Biochemist: The target is a CMP/dCMP-type deaminase domain-containing protein from Candidatus Vogelbacteria bacterium. How does the starting antibody Fv sit on it?

Target sequence: MNTKRTFRELALDIGRRSPCKIQVGAVLSDRKGRVISWGWNHYDDAHKSTVHAEEYAFKRANPDRIKTGGITLTVAGSHCNNHTSVYSRPCIGRCLKLVLKHKIKIIEYTTREGGWEKITVSSIK

Starting design: VH: EVQLQQSGPELEKPGASVKISCMASGYTFTYYTMNWVKQSNGKSLEWIGNIDPGNGKTRYNQKFKDKATLTVDKSSSTAYMQLKSLTSEDSAVYYCARGDGDDEKRQALDYWGQGTSVTVSS VL: DIVMTQSPATLSVTPGDRVSLSCRASQSIDYYLHWYQQKSHESPRLLIKYAVLTVIPSRFSGSGSGSDFTLSINSVEPEDVGVYYCQNSGGSVFTFGSGTKLEIK

A model of the two together, with the target as the first chain:
């Protein structure tokens, strides 16, 4: 059986695993349309810290596949109770720095309107 | 398509007041702040303030706190800026601009109105 | 208020040139810096948000963080003529630089 699913749909589905009030799912994919990794936001009780969906996706990724370039980060946010869309742009602090470190080409994320924004990340080197 | 349509040019005398409108369409009005920006000839842009249409809360640049009053009408998706006690220094083009960001601070201004020219004659 | 200093004030270039426009903040604003283009008789248009996120076609790119920021155009075209402004949103008051005017020789 073949089930076609966009990376946007996959990110929403992955977010459903989150125990948080605002559920966030993240998917890393290559330019050939293959999933590299995924993650969801959660609380790490052992370290008394919040783990962002993007951070978890990067942590779980095979770094050799990230290095191939042309990588897209797809992030979806929703409310746990009614699944309405939540603004999910990678945060300026930790997550944008990971995007830049790994030279991610494209980010796409849910907006307040229930749609998506797709943005090219500038790469200076 | 997001559009911000501003009211037409104003010509006023010193001491008068003017009220500029900005009608928003193509998005949910209460989800984004509405910002106001002044542009004087040959000068850089100045942020006047913003308003959250959802709750009516305003933030002002201190320079404009006694000059401008920001309001909204949610039913018509329209933001307003009133300028009072006009002087020649208030002659400028005024823009409304939609704010987009993580909170009411730290926002980019992603869509702009066409501008409203205000001229205060001597 | 955070002062935004742009340089140069005017930049005259030939089509095809790679150019860089500088913006410096008087205090650190992390990545809370945005770039706008304003063509003659038009409203400003958002090009780059949060220093590095390109909203408009890929010829424009942004770099920097903290207090030093650069807008780059990798191959200038005639339609790029206009004034480019940087905007701080890291402080309590949004502030703009005085702009860099881009001209074709």

Structural biologist: Numbering sequentially along each chain, the heavy-chain loops meet target Arg89, Arg112 and Glu113. The light chain covers a hydrophobic patch around target Ile92, Leu96 and Ile119, and pairs with the backbone at Thr120 and Ser122. All structures and outcomes here are model predictions, untested by experiment.

Biochemist: The first trial changes heavy-chain Asp102 to Tyr and light-chain Val52 to Leu. Asp102 salt-bridges target Arg89; Val52 touches target Leu96 and Leu100 and hydrogen-bonds through its backbone to Ser122. Is that favourable?

Structural biologist: No, it is predicted to be strongly unfavourable. No reliable bound arrangement emerges, and this trial cannot separate the edits.

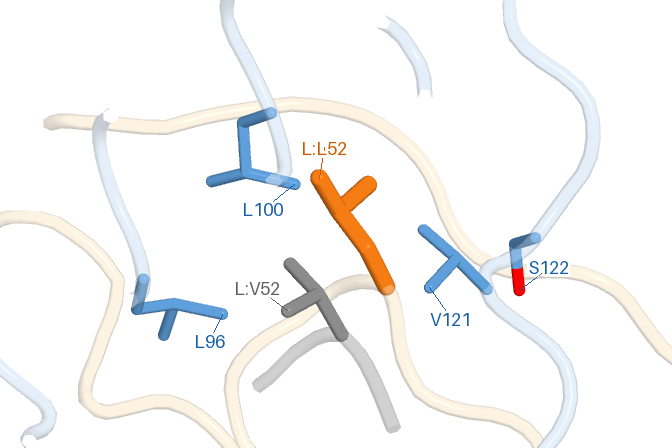
Light-chain Val52 to Leu near target Leu96, Leu100 and Ser122, with the old side chain gray, the new orange and target residues blue. Each close-up shows one of several predicted models, with close polar atoms joined by dashes; the text counts only contacts that most of the models share.

Biochemist: Judge heavy-chain Thr28 to Asn, where threonine hydrogen-bonds to target Glu113. Does binding drop?

Structural biologist: No, predicted binding holds about steady. Asparagine only grazes Glu113, so those hydrogen bonds seem dispensable.

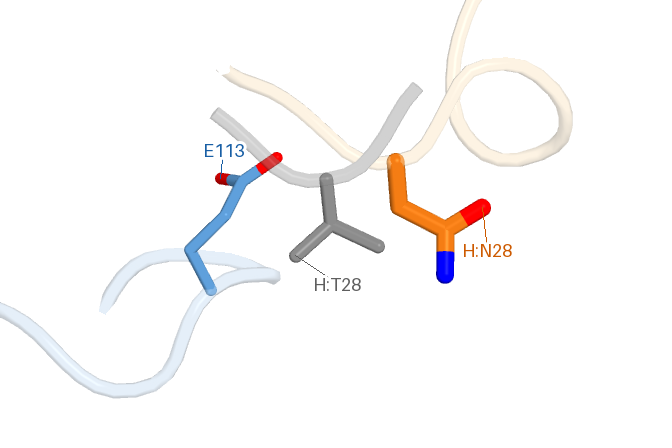
Heavy-chain Thr28 to Asn beside target Glu113.

Biochemist: Evaluate heavy-chain Thr28 to Tyr with heavy-chain Tyr31 to Ile. Both old residues contact target Glu113, and Tyr31 also lies against Arg112. Better, worse or equivalent?

Structural biologist: A far worse binder in the model, with no trustworthy placement. Bulk at 28 or branching at 31 could be responsible.

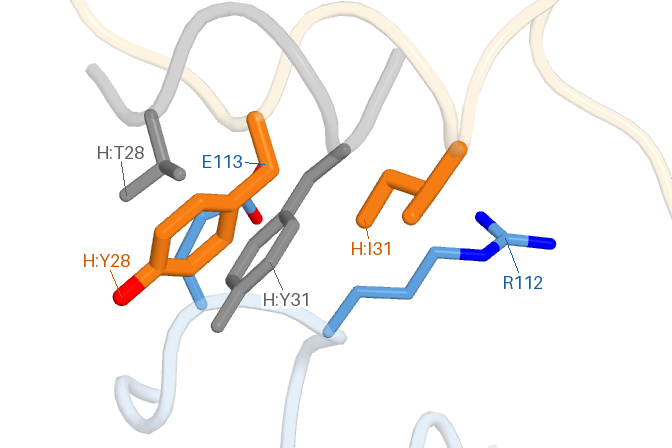
Heavy-chain Thr28 to Tyr and Tyr31 to Ile beside target Arg112 and Glu113.

Biochemist: Heavy-chain Asp100 salt-bridges target Arg112 but lies near the like-charged Glu117. Light-chain Tyr31 covers target Ile92, Leu96, Lys97 and Leu100. If I introduce Asp100 to Ala and Tyr31 to Ser, does binding go down?

Structural biologist: Yes, predicted binding drops sharply, and the complex becomes uncertain. Losing the salt bridge, the aromatic cover or both may explain it.

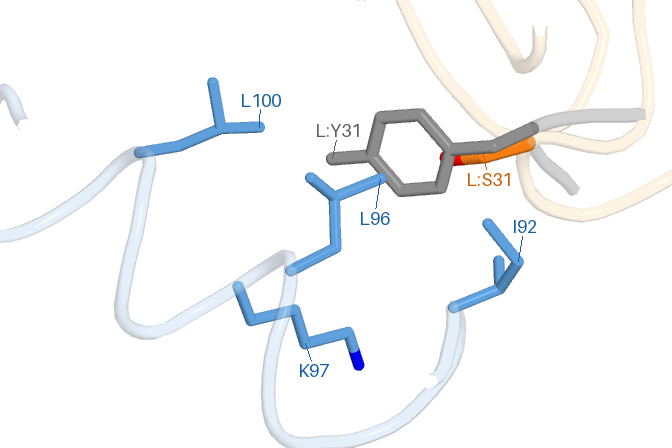
Light-chain Tyr31 to Ser near target Ile92, Leu96, Lys97 and Leu100.

Biochemist: Summarise the consequence of heavy-chain Asp102 to Tyr alone, replacing the partner of target Arg89.

Structural biologist: Reduced predicted binding, again without a dependable structure. The loss is smaller than in the first trial, suggesting that light-chain Leu52 adds harm there.

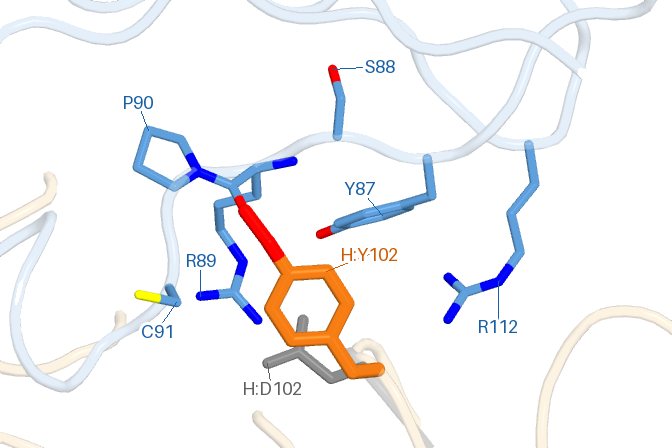
Heavy-chain Asp102 to Tyr near target Tyr87, Arg89 and Arg112.

Biochemist: Could heavy-chain Asp102 to Gln, at that same salt bridge, cost some grip?

Structural biologist: No, the modelled grip stays much as before. Glutamine rests against target Tyr87, which also gains a hydrogen bond from heavy-chain Asp100. The charge appears replaceable, so tyrosine's problem may be its bulky ring. The parent sequence is still the starting design.

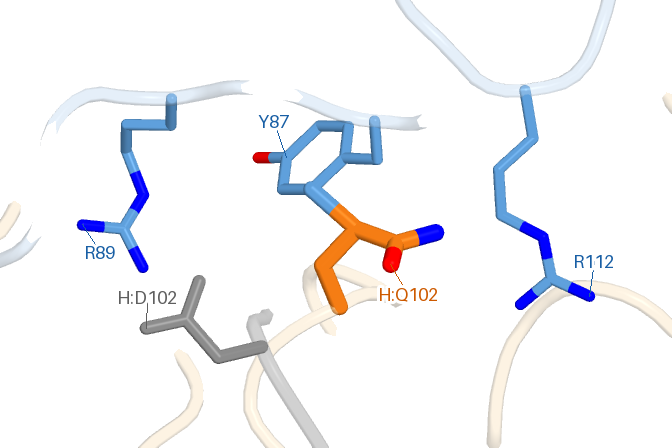
Heavy-chain Asp102 to Gln near target Tyr87, Arg89 and Arg112.

Biochemist: Is heavy-chain Tyr31 to Leu with light-chain Val52 to Ile favourable? Tyr31 touches target Arg112 and Glu113; Val52 meets Leu96, Leu100 and Ser122.

Structural biologist: Roughly neutral, by prediction, so neither is kept. Leu31 retains only Arg112, while Ile52 preserves valine's contacts. Like valine, isoleucine branches at the beta carbon, which may suit this backbone pairing better than leucine's shape.

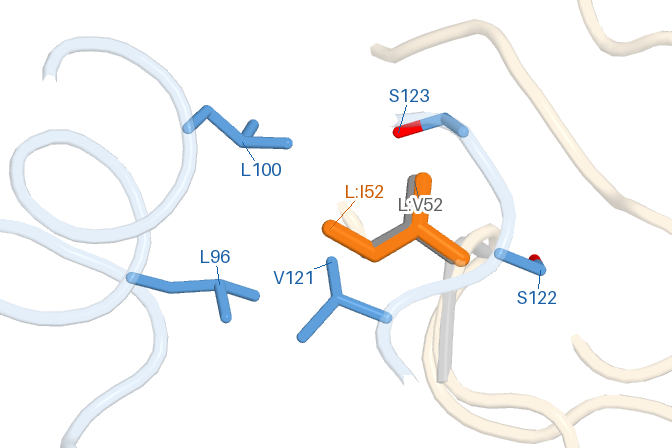
Light-chain Val52 to Ile near target Leu96, Leu100 and Ser122.

Biochemist: Judge light-chain Leu53 to Phe with light-chain Thr54 to Ser. Leu53 contacts target Ile107, Ile119 and Val121; Thr54 hydrogen-bonds to Ser122 and the Thr120 backbone. Does binding drop?

Structural biologist: No, predicted binding climbs, and both edits enter the parent sequence. Phe53 keeps leucine's partners and also reaches target Arg89 and Leu96. Ser54 keeps the backbone pairing, though not the Ser122 bond in this structure. Fuller packing by the ring is plausibly the reason, but neither edit is tested alone.

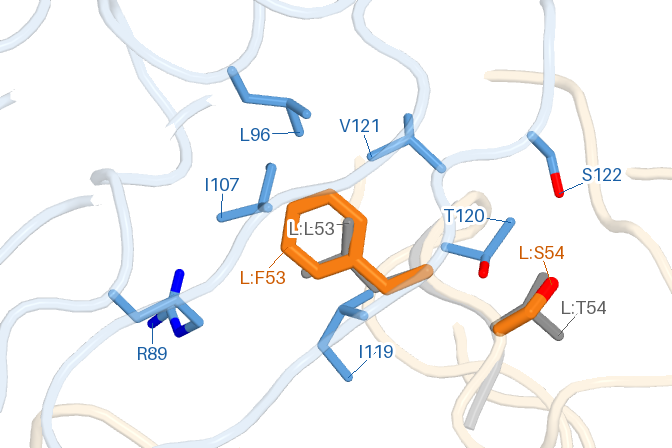
Light-chain Leu53 to Phe and Thr54 to Ser near target Leu96, Ile107, Ile119, Thr120 and Val121.

Biochemist: Evaluate heavy-chain Tyr31 to Phe with heavy-chain Gly101 to Val. Tyr31 lies on target Arg112 and Glu113, and the Gly101 backbone hydrogen-bonds to Arg112.

Structural biologist: A better predicted binder, and the new parent sequence. Phe31 keeps the packing, while Val101 trades the hydrogen bond for contact with target Tyr87. Heavy-chain Asp102 switches from target Arg89 to Arg112, light-chain Tyr50 hydrogen-bonds to Arg89, and heavy-chain Thr28 settles against Glu113. This rearrangement may help, though the credit cannot be divided.

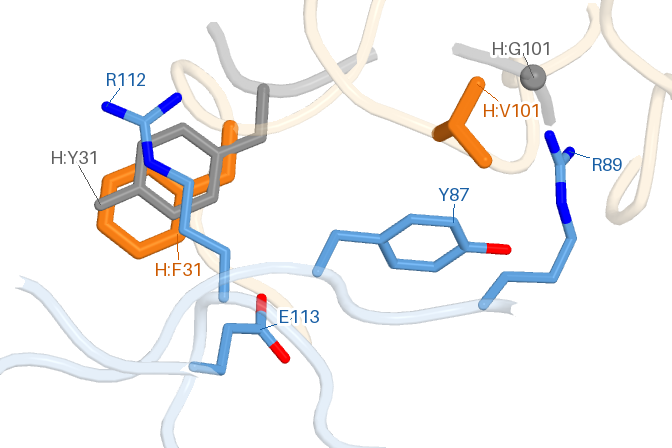
Heavy-chain Tyr31 to Phe and Gly101 to Val near target Tyr87, Arg89, Arg112 and Glu113.

Biochemist: Heavy-chain Tyr32 rests on target Glu113, and light-chain Tyr32 on target Ile92. If I change the former to Trp and the latter to Phe, does binding go down?

Structural biologist: Yes, it drops in the model. Phenylalanine still meets Ile92, but tryptophan hardly reaches Glu113. That points tentatively to a poor fit for the larger ring.

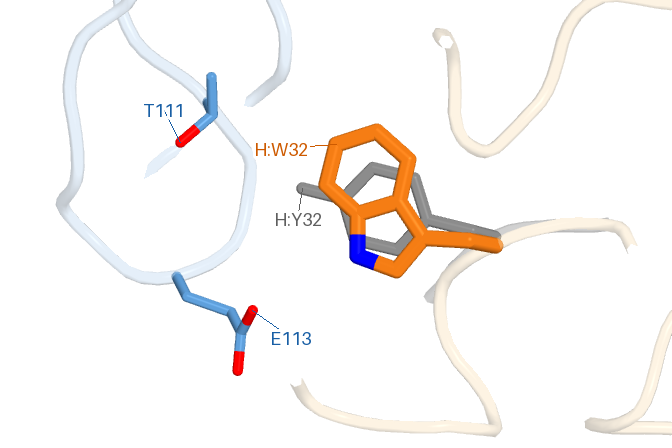
Heavy-chain Tyr32 to Trp near target Thr111 and Glu113.

Biochemist: Summarise heavy-chain Tyr32 to Asp with light-chain Val52 to Leu. Tyr32 touches target Glu113, and Val52 makes backbone hydrogen bonds to target Ser122.

Structural biologist: Greatly reduced predicted binding, with no convincing complex. Aspartate could repel Glu113, and Leu52 again appears in a heavy loss, though never alone.

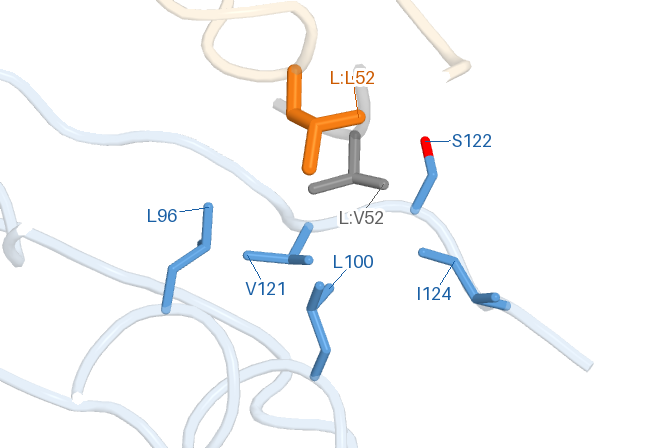
Light-chain Val52 to Leu near target Leu96, Leu100 and Ser122.

Biochemist: Could heavy-chain Tyr32 to Asn alone, at that Glu113 contact, cost some grip?

Structural biologist: Yes, the predicted grip loosens. Asparagine finds no lasting partner, and heavy-chain Thr28 stops packing against target Glu113. Together with the Trp and Asp variants, this suggests that tyrosine's size and shape suit the site.

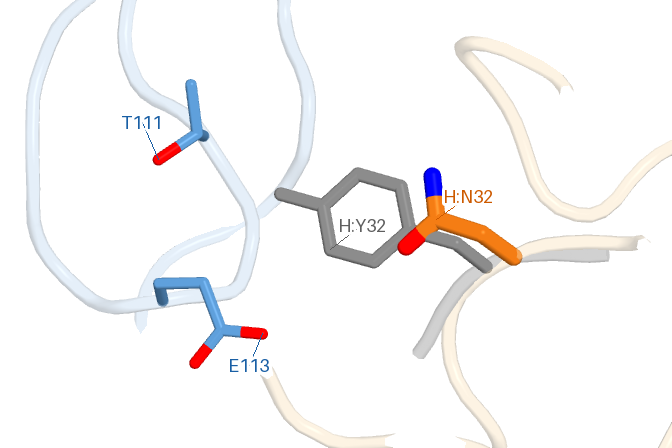
Heavy-chain Tyr32 to Asn near target Thr111 and Glu113.

Biochemist: Is light-chain Tyr31 to Ser with light-chain Phe53 to Tyr favourable? Tyr31 covers target Ile92, Leu96 and Leu100; Phe53 spans Arg89, Leu96, Ile107, Ile119 and Val121.

Structural biologist: No, it is predicted to be unfavourable. Ser31 only brushes Ile92 and Leu96, and Tyr53 loses Arg89 and Leu96. Light-chain Val52 and Ser61 gain contacts, but thinner hydrophobic cover probably outweighs them.

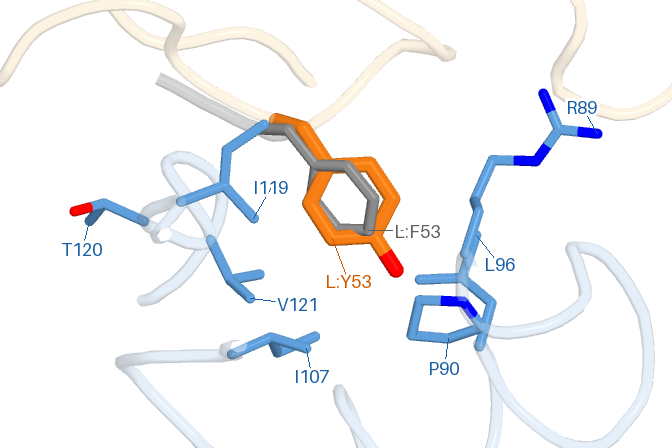
Light-chain Phe53 to Tyr near target Arg89, Leu96, Ile107, Ile119 and Val121.

Biochemist: Judge light-chain Ser54 to Leu. In the current parent sequence, serine hydrogen-bonds to target Ser122 and the Thr120 backbone. Does binding drop?

Structural biologist: No, predicted binding climbs, and the edit is carried forward. Leucine keeps the backbone pairing and lies against Thr120 and Ser122. That packing apparently outweighs the lost serine bond, along with hydrogen bonds lost from light-chain Lys49 to target Tyr109 and light-chain Val52 to Ser122.

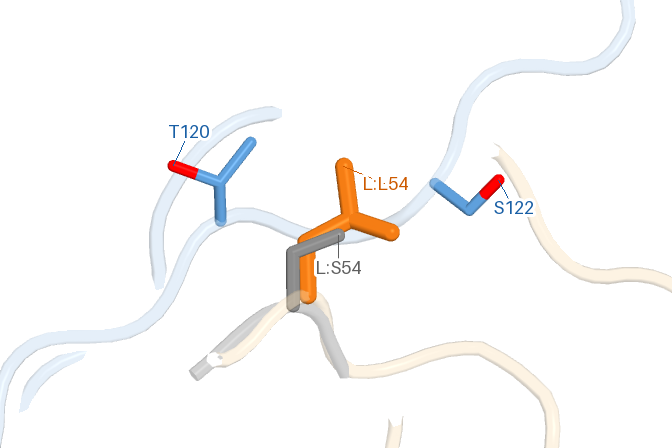
Light-chain Ser54 to Leu beside target Thr120 and Ser122.

Biochemist: Evaluate light-chain Tyr32 to Trp with light-chain Leu54 to Arg. Tyr32 touches target Ile92; Leu54 sits on Thr120 and Ser122.

Structural biologist: A far worse predicted binder. Trp32 still meets Ile92. Arg54 holds Thr120 but loses the Ser122 packing and approaches target Lys105. Charge repulsion is a likely contributor, although tryptophan may share the blame.

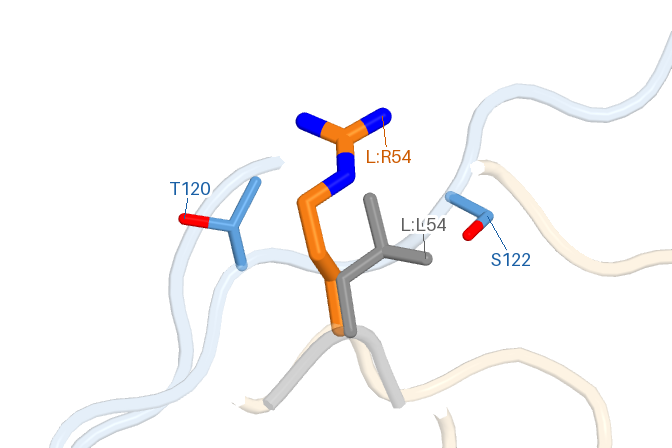
Light-chain Leu54 to Arg beside target Thr120 and Ser122.

Biochemist: Which design is best overall?

Structural biologist: The one with heavy-chain Tyr31 to Phe and Gly101 to Val, plus light-chain Leu53 to Phe and Thr54 to Leu. It is predicted to bind far better than the start, with moderate confidence in its interface.

Final design: VH: EVQLQQSGPELEKPGASVKISCMASGYTFTFYTMNWVKQSNGKSLEWIGNIDPGNGKTRYNQKFKDKATLTVDKSSSTAYMQLKSLTSEDSAVYYCARGDVDDEKRQALDYWGQGTSVTVSS VL: DIVMTQSPATLSVTPGDRVSLSCRASQSIDYYLHWYQQKSHESPRLLIKYAVFLVIPSRFSGSGSGSDFTLSINSVEPEDVGVYYCQNSGGSVFTFGSGTKLEIK

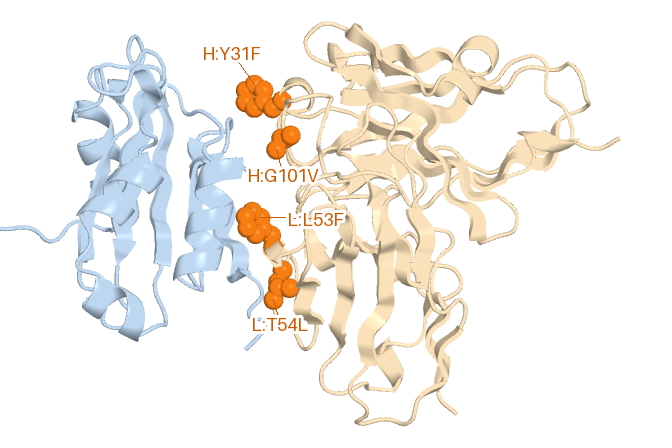
The final complex, with the target pale blue, the binder pale orange and side chains differing from the start as orange spheres.

Biochemist: So what does this target want?

Structural biologist: The predictions favour hydrophobic cover from the light chain: tyrosine at 31 over target Ile92, Leu96 and Leu100, valine or isoleucine at 52, phenylalanine at 53, and leucine at 54, with the backbone paired to target Thr120 and Ser122. On the heavy chain, they favour Phe31 and Tyr32 against target Arg112 and Glu113, Val101 against Tyr87, and aspartate at 102, where glutamine is tolerated in the starting design.

They disfavour heavy-chain Tyr102 and Asn32. With less certainty, because these edits come in pairs, they also argue against Asp or Trp at heavy-chain 32, and light-chain Ser31, Leu52, Tyr53 and Arg54.